Student: The target is an HTH marR-type domain-containing protein from Alphaproteobacteria: MEIVALWQKHAALQYSFASYAARRMKLGLTEIACLEQIQVRGPLTPKEIGQHLNLRSGSVTALIDRLEFKGFVERTRRRDDRRSLRVGLTENAFVAAENDMIPLARTLSQIAGSKSTREREVIETFLSQVNDQLQARCVGKKRSGK

The starting minibinder is: DDDDDDDDDERLERFRGQLWVLAAQAEDNLAKKNGDGGEPTEEEKKEVRRLMYKLYNADPEEAIKLYNEFMQ

Structure prediction before any mutation:
Amino acid sequence: MEIVALWQKHAALQYSFASYAARRMKLGLTEIACLEQIQVRGPLTPKEIGQHLNLRSGSVTALIDRLEFKGFVERTRRRDDRRSLRVGLTENAFVAAENDMIPLARTLSQIAGSKSTREREVIETFLSQVNDQLQARCVGKKRSGK
Amino acid sequence: DDDDDDDDDERLERFRGQLWVLAAQAEDNLAKKNGDGGEPTEEEKKEVRRLMYKLYNADPEEAIKLYNEFMQ
């Protein structure tokens, strides 16, 4: 079984898991994707959110307004951050996701912990290289990919 | 190589990428300390949720301090 085939199956399963979590949180897929970006990267400006999700500014504003109304994000201002308004997670976002995320995190930690340091280094390098390639294609695709 | 901003961003990214793992460890630790060893109570879960929110918003040094204090 090839690593590439396993990666494709993994990507499909991650999408399924996000859809399942989104249903329980009464969110659409774009809304859950937004929360995932803000969780992993920390608080983001609306421009950054649009870039990561490939959304126009009007769509981003509406998305943020919906998530704020549902109590999952909040807008904050950072003076030392060039006075950019940033969108971050509320405590309620963690409440809503914990029943799905904590059991998964516990299991993944056990799997990773069963590997040697060298094995983890190889896996981390592979995932980092794949992530870099995906990120590059998303940025470059806006012009060439239509 | 001595760029402090890059080191802080990397530390923050590491913490945020591990938040759910840290939550699982904090739940287990709190349940053990309180004699609830099998499963965390709803009050213990609330304490962990508050911790996660604080860690999410903290600078790297503050995040480490907050987590270590909670785990004692």

Tutor: All structures and outcomes here are computed predictions, not measurements.

Student: Is the Arg16→Phe/Tyr53→Phe variant predicted to be the better binder?

Tutor: No, it is predicted comparable. In the binder's first helix, Phe16 keeps the backbone hydrogen bond to target Gln39 and adds contact with Val40. In the second, Phe53 loses the hydroxyl that bonds to target Glu74 but gains contact with Phe94. Extra packing may offset the lost bond. The starting design remains the incumbent, the best so far.

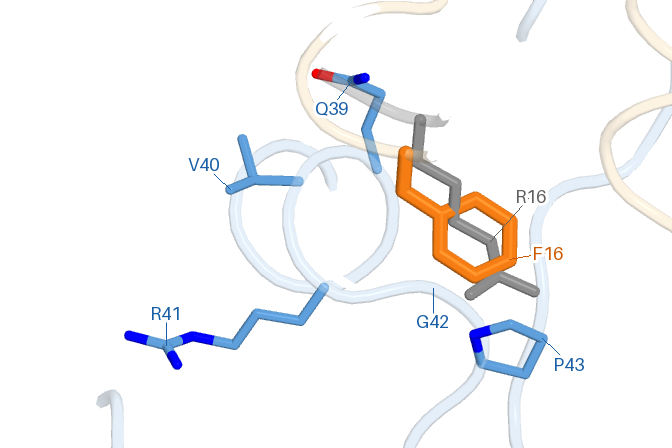
Arg16→Phe beside target Gln39 to Pro43, with the old side chain gray, the new orange and the target blue. These views use one predicted model apiece and draw its polar contacts as dashes; only those that persist from model to model count as bonds in the text.

Student: Can I order Arg49→His without worrying about losing predicted binding?

Tutor: Yes, predicted binding improves, making this the incumbent. In the second helix, histidine trades arginine's salt bridge with target Glu98 for a hydrogen bond and adds Phe94 to its contacts, while binder Lys45 picks up the salt bridge. A shorter side chain may fit here more easily.

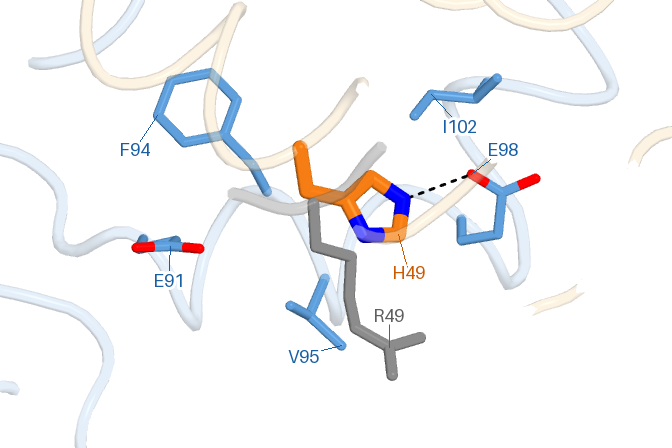
Arg49→His near target Phe94, Val95 and Glu98.

Student: Is Asp28→Trp/His49→Met expected to bind less well than the incumbent?

Tutor: Yes, weaker binding is predicted. Trp28, in the first helix, touches target Arg106 but cannot form aspartate's salt bridge. Methionine swaps the hydrogen bond to target Glu98 for contact with Ile102, and binder Lys45 loses its bridge. Lost polar pairing is a plausible cause, but either replacement could be responsible.

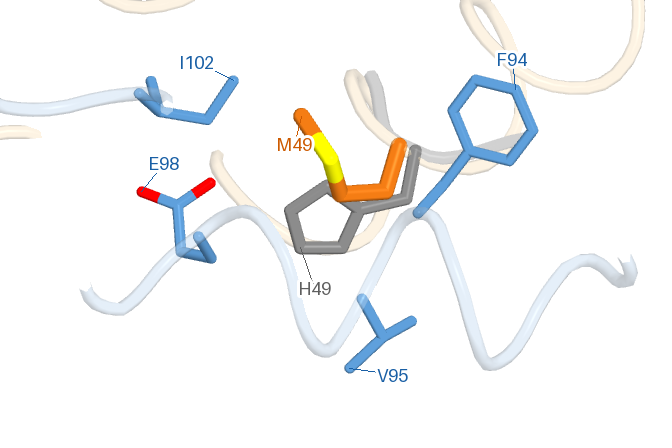
His49→Met near target Phe94, Val95, Glu98 and Ile102.

Student: Is Arg50→Lys predicted to bind better?

Tutor: No, about the same, so arginine stays. It rests against target Glu91, which lysine only grazes, suggesting that this contact matters little.

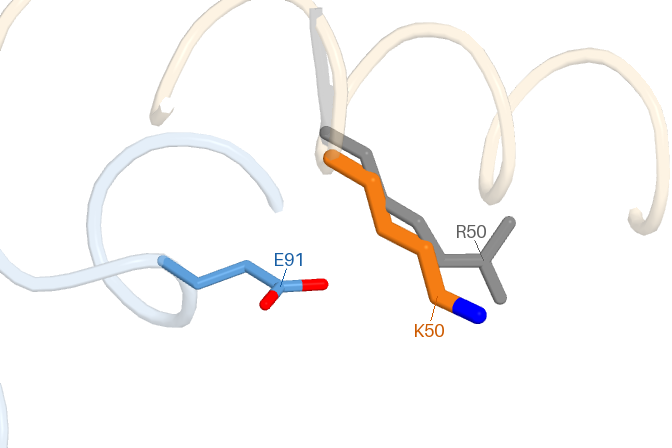
Arg50→Lys beside target Glu91.

Student: Can I order Leu19→Ile/His49→Phe without losing predicted binding?

Tutor: No, predicted binding drops. Ile19 keeps leucine's contact with target Phe94 and adds Gln39. Phe49 has histidine's neighbors but cannot hydrogen-bond to target Glu98. A bulky nonpolar ring may suit that acid poorly, though the two replacements are not separated.

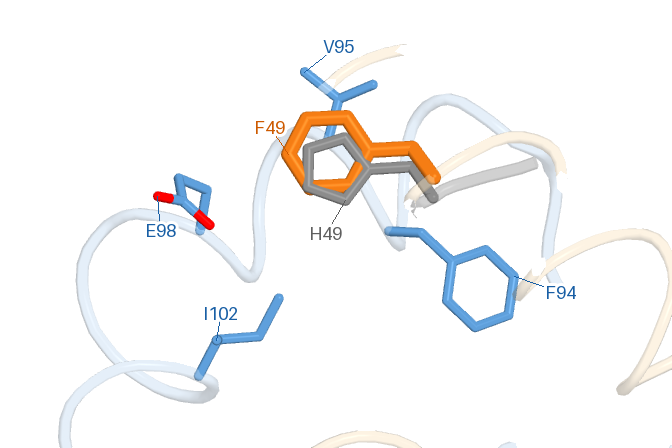
His49→Phe among target Phe94, Val95, Glu98 and Ile102.

Student: Would one anticipate weaker predicted binding from Glu13→Met/Glu27→Gln?

Tutor: No, comparable binding is expected, and the incumbent stands. Met13 gives up a salt bridge to target Arg41. Glu27 pairs with target Arg106 but lies near the like-charged Glu98, whereas neutral glutamine hydrogen-bonds to both. Less repulsion may balance the lost bridges.

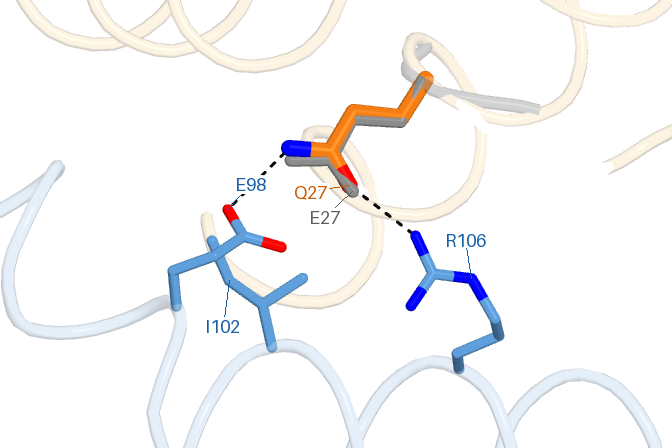
Glu27→Gln near target Glu98, Ile102 and Arg106.

Student: Is Asp28→Glu/Tyr53→Gln predicted to be the better binder?

Tutor: No, it is predicted worse. Despite keeping the charge, the longer Glu28 loses hold of target Arg106. Gln53 preserves the bond to target Glu74 and adds one to the Leu89 backbone, but binder Tyr56 loses its own bond there. Geometry may matter as much as charge.

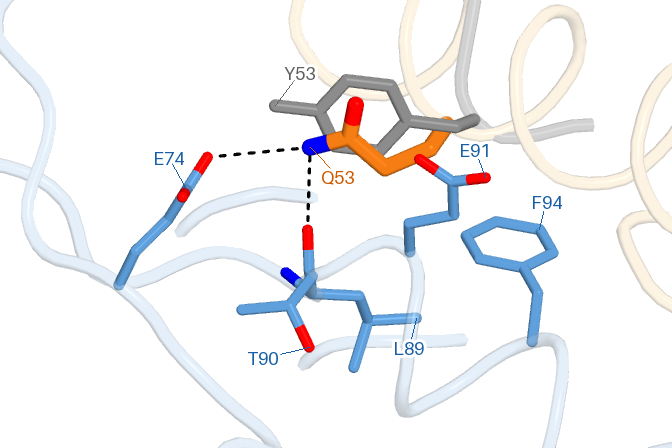
Tyr53→Gln near target Glu74, Leu89 and Phe94.

Student: Can I order Trp20→Pro/Ala23→Gln without worrying about predicted binding?

Tutor: Yes, binding is expected to improve, and this becomes the incumbent. Proline keeps contact with target Gln39 but abandons tryptophan's packing against Phe94, Ala97, Met101 and Ile102. A helical turn away, Gln23 retains alanine's contact with target Ile102 and adds hydrogen bonds to Glu98 and the Phe94 backbone. Removing the large ring may give glutamine room, but neither replacement can be credited alone.

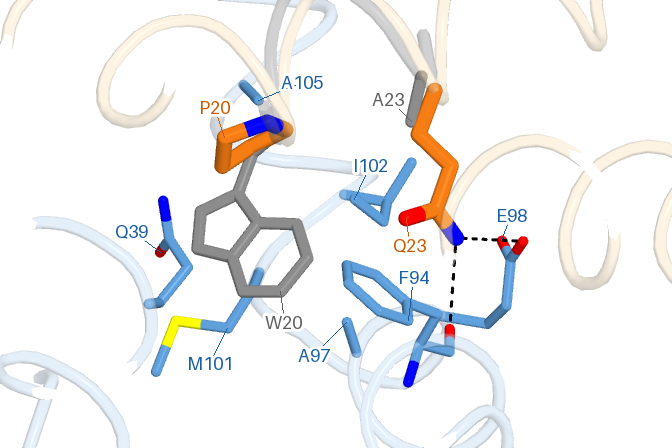
Trp20→Pro/Ala23→Gln facing target Gln39, Phe94, Glu98 and Ile102.

Student: Is Gly17→Ala expected to bind less well?

Tutor: No, similar binding is predicted. Glycine merely brushes target Gln39, while alanine's methyl group meets Val40. That small contact is apparently not enough to displace the incumbent.

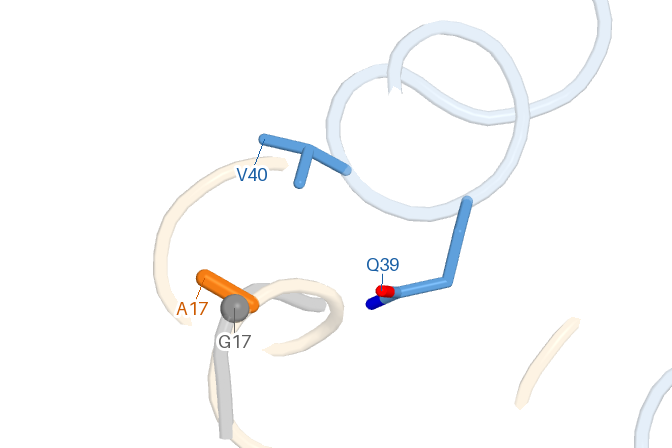
Gly17→Ala beside target Gln39 and Val40.

Student: Is His49→Ala predicted to bind better?

Tutor: No, it is predicted comparable, so histidine stays. Alanine still touches target Phe94 and Val95 but loses Glu98, while binder Tyr53 regains contact with Phe94. Histidine's hydrogen bond therefore looks dispensable, and compactness may matter more.

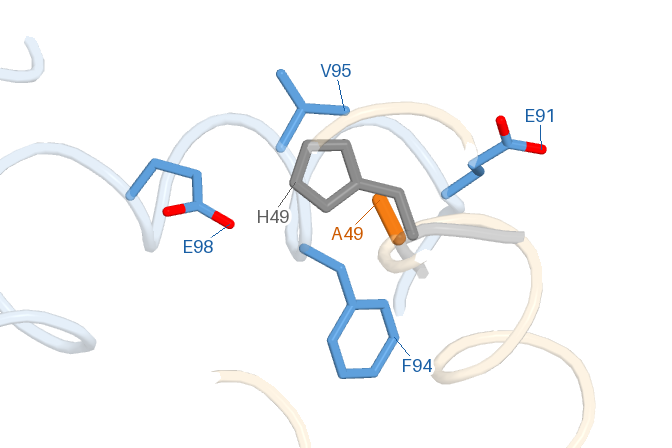
His49→Ala near target Phe94, Val95 and Glu98.

Student: Can I order Leu19→Met/Tyr56→Lys without losing predicted binding?

Tutor: No, predicted binding falls sharply. Position 19 only skims target Gln39 either way. Tyr56, in the second helix, nestles among target Ile38, Gln39, Gly42, Pro43, Gly88, Leu89 and Phe94, hydrogen-bonding to the backbones of Ile38 and Leu89. Lysine keeps only the Leu89 contact and gains a salt bridge to Glu74. Vacating that pocket is the likely cost.

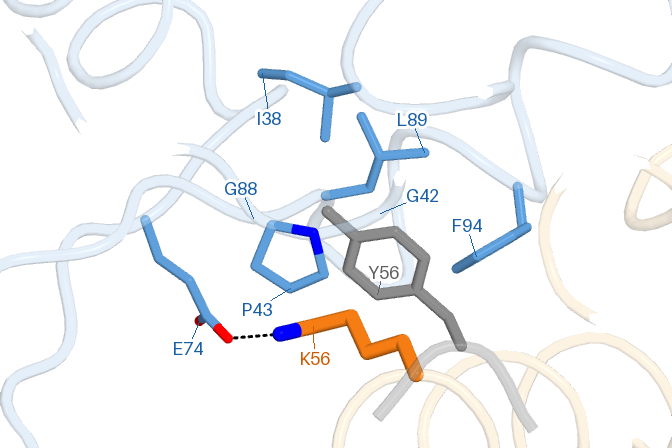
Tyr56→Lys among target Ile38, Pro43, Glu74, Leu89 and Phe94.

Student: Would one anticipate weaker predicted binding from Arg16→Lys/Tyr56→Arg?

Tutor: Yes, far weaker binding is expected. Lys16 loses arginine's hydrogen bonds to target Gln39 and Arg41. Arg56 bridges to target Glu74 and keeps the Leu89 bond, yet leaves most of the pocket. Both replacements may hurt, but a salt bridge again seems a poor substitute for tyrosine's fit.

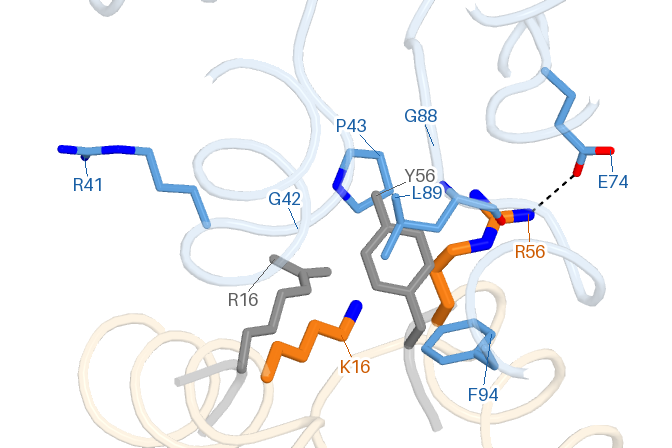
Arg16→Lys/Tyr56→Arg near target Arg41, Glu74 and Leu89.

Student: Is Asp28→Pro predicted to be the better binder?

Tutor: No, it is predicted worse. The salt bridge and packing with target Arg106 both disappear. This lone replacement supports a role for aspartate, although proline might also disturb the helix here.

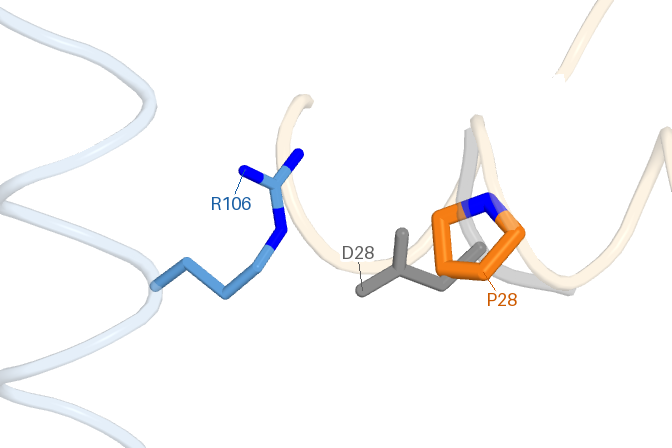
Asp28→Pro beside target Arg106.

Student: Can I order Gly17→Ala/Pro60→Leu without worrying about predicted binding?

Tutor: Yes, predicted binding improves, and both are carried forward. Ala17 again meets target Val40, while position 60, in the third helix, has no lasting target contact before or after. Since alanine alone made little difference, leucine or the combination seems responsible. The contacts do not explain the gain.

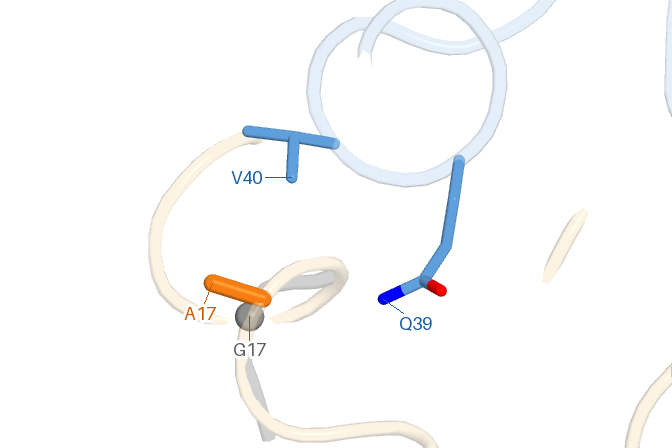
Gly17→Ala next to target Gln39 and Val40.

Student: Is Val21→Tyr/Gln25→Met expected to bind less well?

Tutor: No, comparable binding is predicted, and neither is kept. Tyrosine lies against target Ser109, which valine hardly reaches, while methionine gives up glutamine's hydrogen bond to that serine. The effects may cancel, or both may be small.

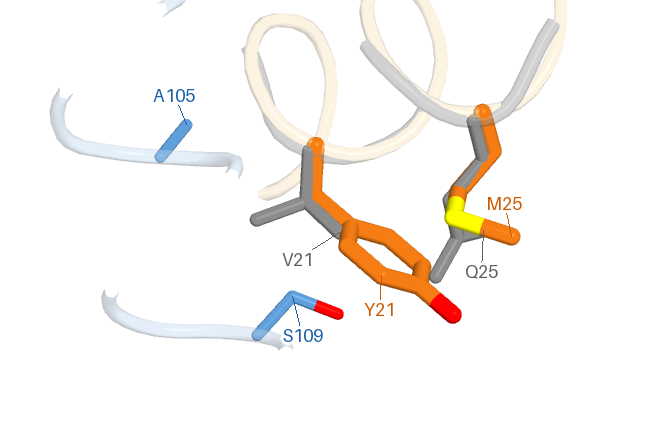
Val21→Tyr/Gln25→Met near target Ala105 and Ser109.

Student: Is Glu27→Gln/His49→Arg predicted to bind better?

Tutor: No, it is predicted worse. Gln27 bonds to target Glu98 but loses Arg106. Arg49 restores its salt bridge to Glu98, while binder Gln23 loses its bond to that acid. The side chains may be competing for it, consistent with the earlier preference for histidine.

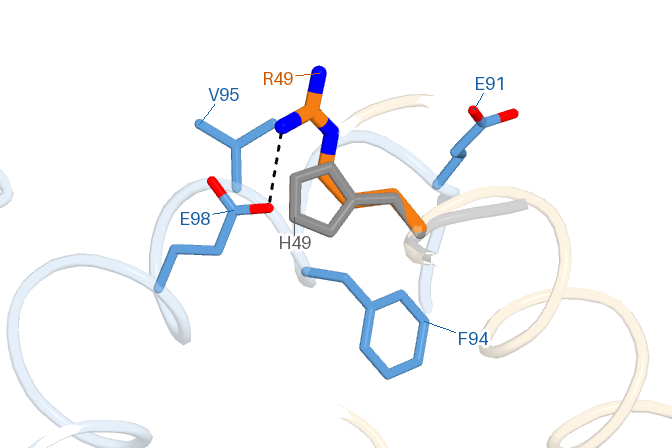
His49→Arg near target Glu91, Phe94, Val95 and Glu98.

Student: Can I order His49→Leu/Met52→Asn without losing predicted binding?

Tutor: No, a large drop is predicted. Of histidine's contacts, leucine retains only target Val95. Asn52 still touches target Phe94, but with a short polar side chain in place of a nonpolar one, and binder Gln23 loses its bond to the Phe94 backbone. Since alanine is tolerated at 49, poorer packing around Phe94 is a reasonable suspect, though leucine could contribute.

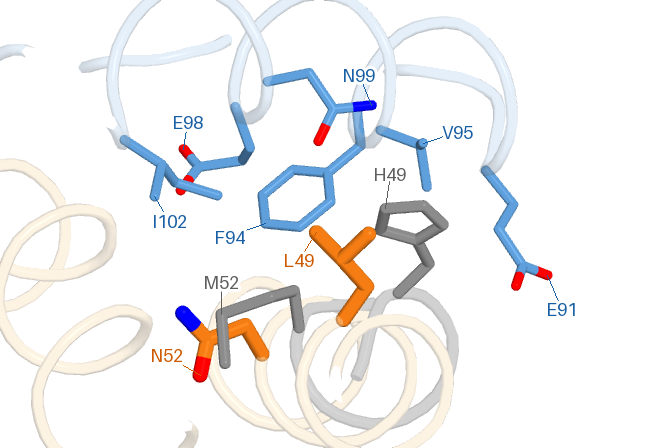
His49→Leu/Met52→Asn facing target Phe94, Val95 and Glu98.

Student: Would one anticipate weaker predicted binding from Glu13→Arg?

Tutor: No, comparable binding is expected, and glutamate stays. Arginine loses contact with target Val40 and turns the salt bridge with Arg41 into a meeting of like charges. That pairing apparently contributes little.

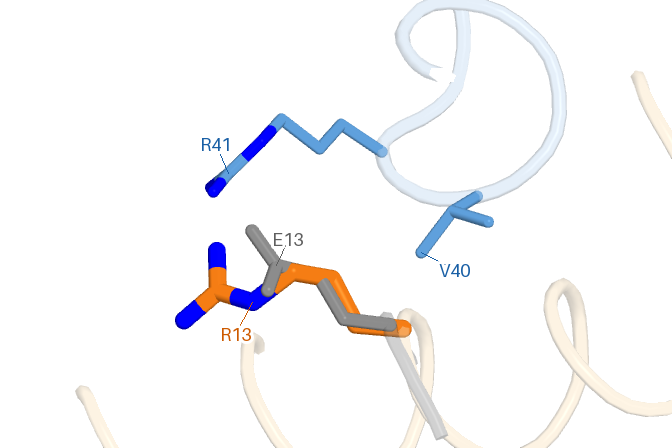
Glu13→Arg beside target Val40 and Arg41.

Student: Is Gln23→Ala/Glu27→Arg predicted to be the better binder?

Tutor: No, it is predicted worse. Alanine keeps contact with target Ile102 but loses the hydrogen bonds to Phe94 and Glu98. Arg27 gains a salt bridge to target Glu98 but now faces the like-charged Arg106. Either the lost bonds or the new repulsion could account for it.

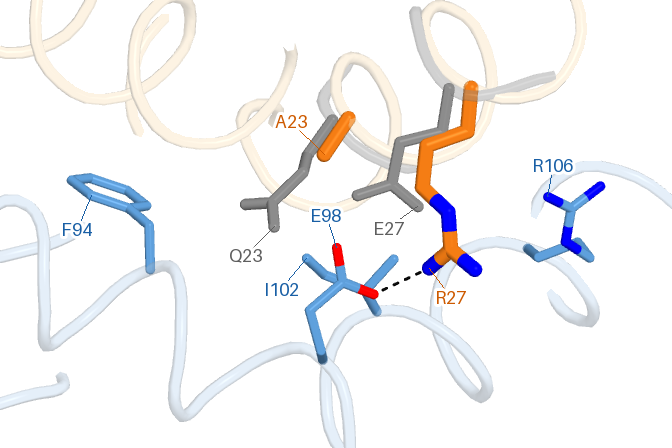
Gln23→Ala/Glu27→Arg near target Phe94, Glu98, Ile102 and Arg106.

Student: Which design is best overall?

Tutor: The one carrying Gly17→Ala/Trp20→Pro/Ala23→Gln/Arg49→His/Pro60→Leu, predicted to bind far better than the start: DDDDDDDDDERLERFRAQLPVLQAQAEDNLAKKNGDGGEPTEEEKKEVHRLMYKLYNADLEEAIKLYNEFMQ

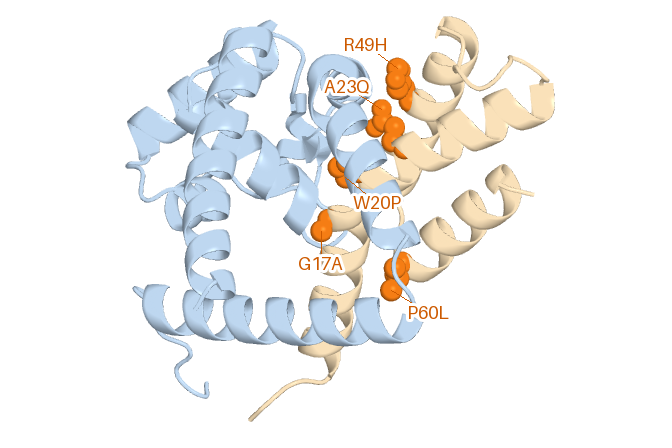
The final complex, with the target pale blue, the binder pale orange and side chains that differ from the start as orange spheres.

Student: What does this target want from a binder?

Tutor: The predictions favor tyrosine at binder position 56, filling the pocket between target Ile38, Pro43, Leu89 and Phe94. Both variants with a positive side chain there fare far worse, although each carries a second replacement. They also favor Asp28 against target Arg106, Gln23 alongside Pro20 to reach target Glu98 and the Phe94 backbone, and a compact histidine or alanine at 49. Nonpolar Met52 against target Phe94 looks worth keeping, as does Ala17 together with Leu60.

Binder positions 13 and 50 appear tolerant. The models argue against removing or lengthening the acid at 28, placing long or bulky side chains at 49, and trading a close fit for an extra salt bridge.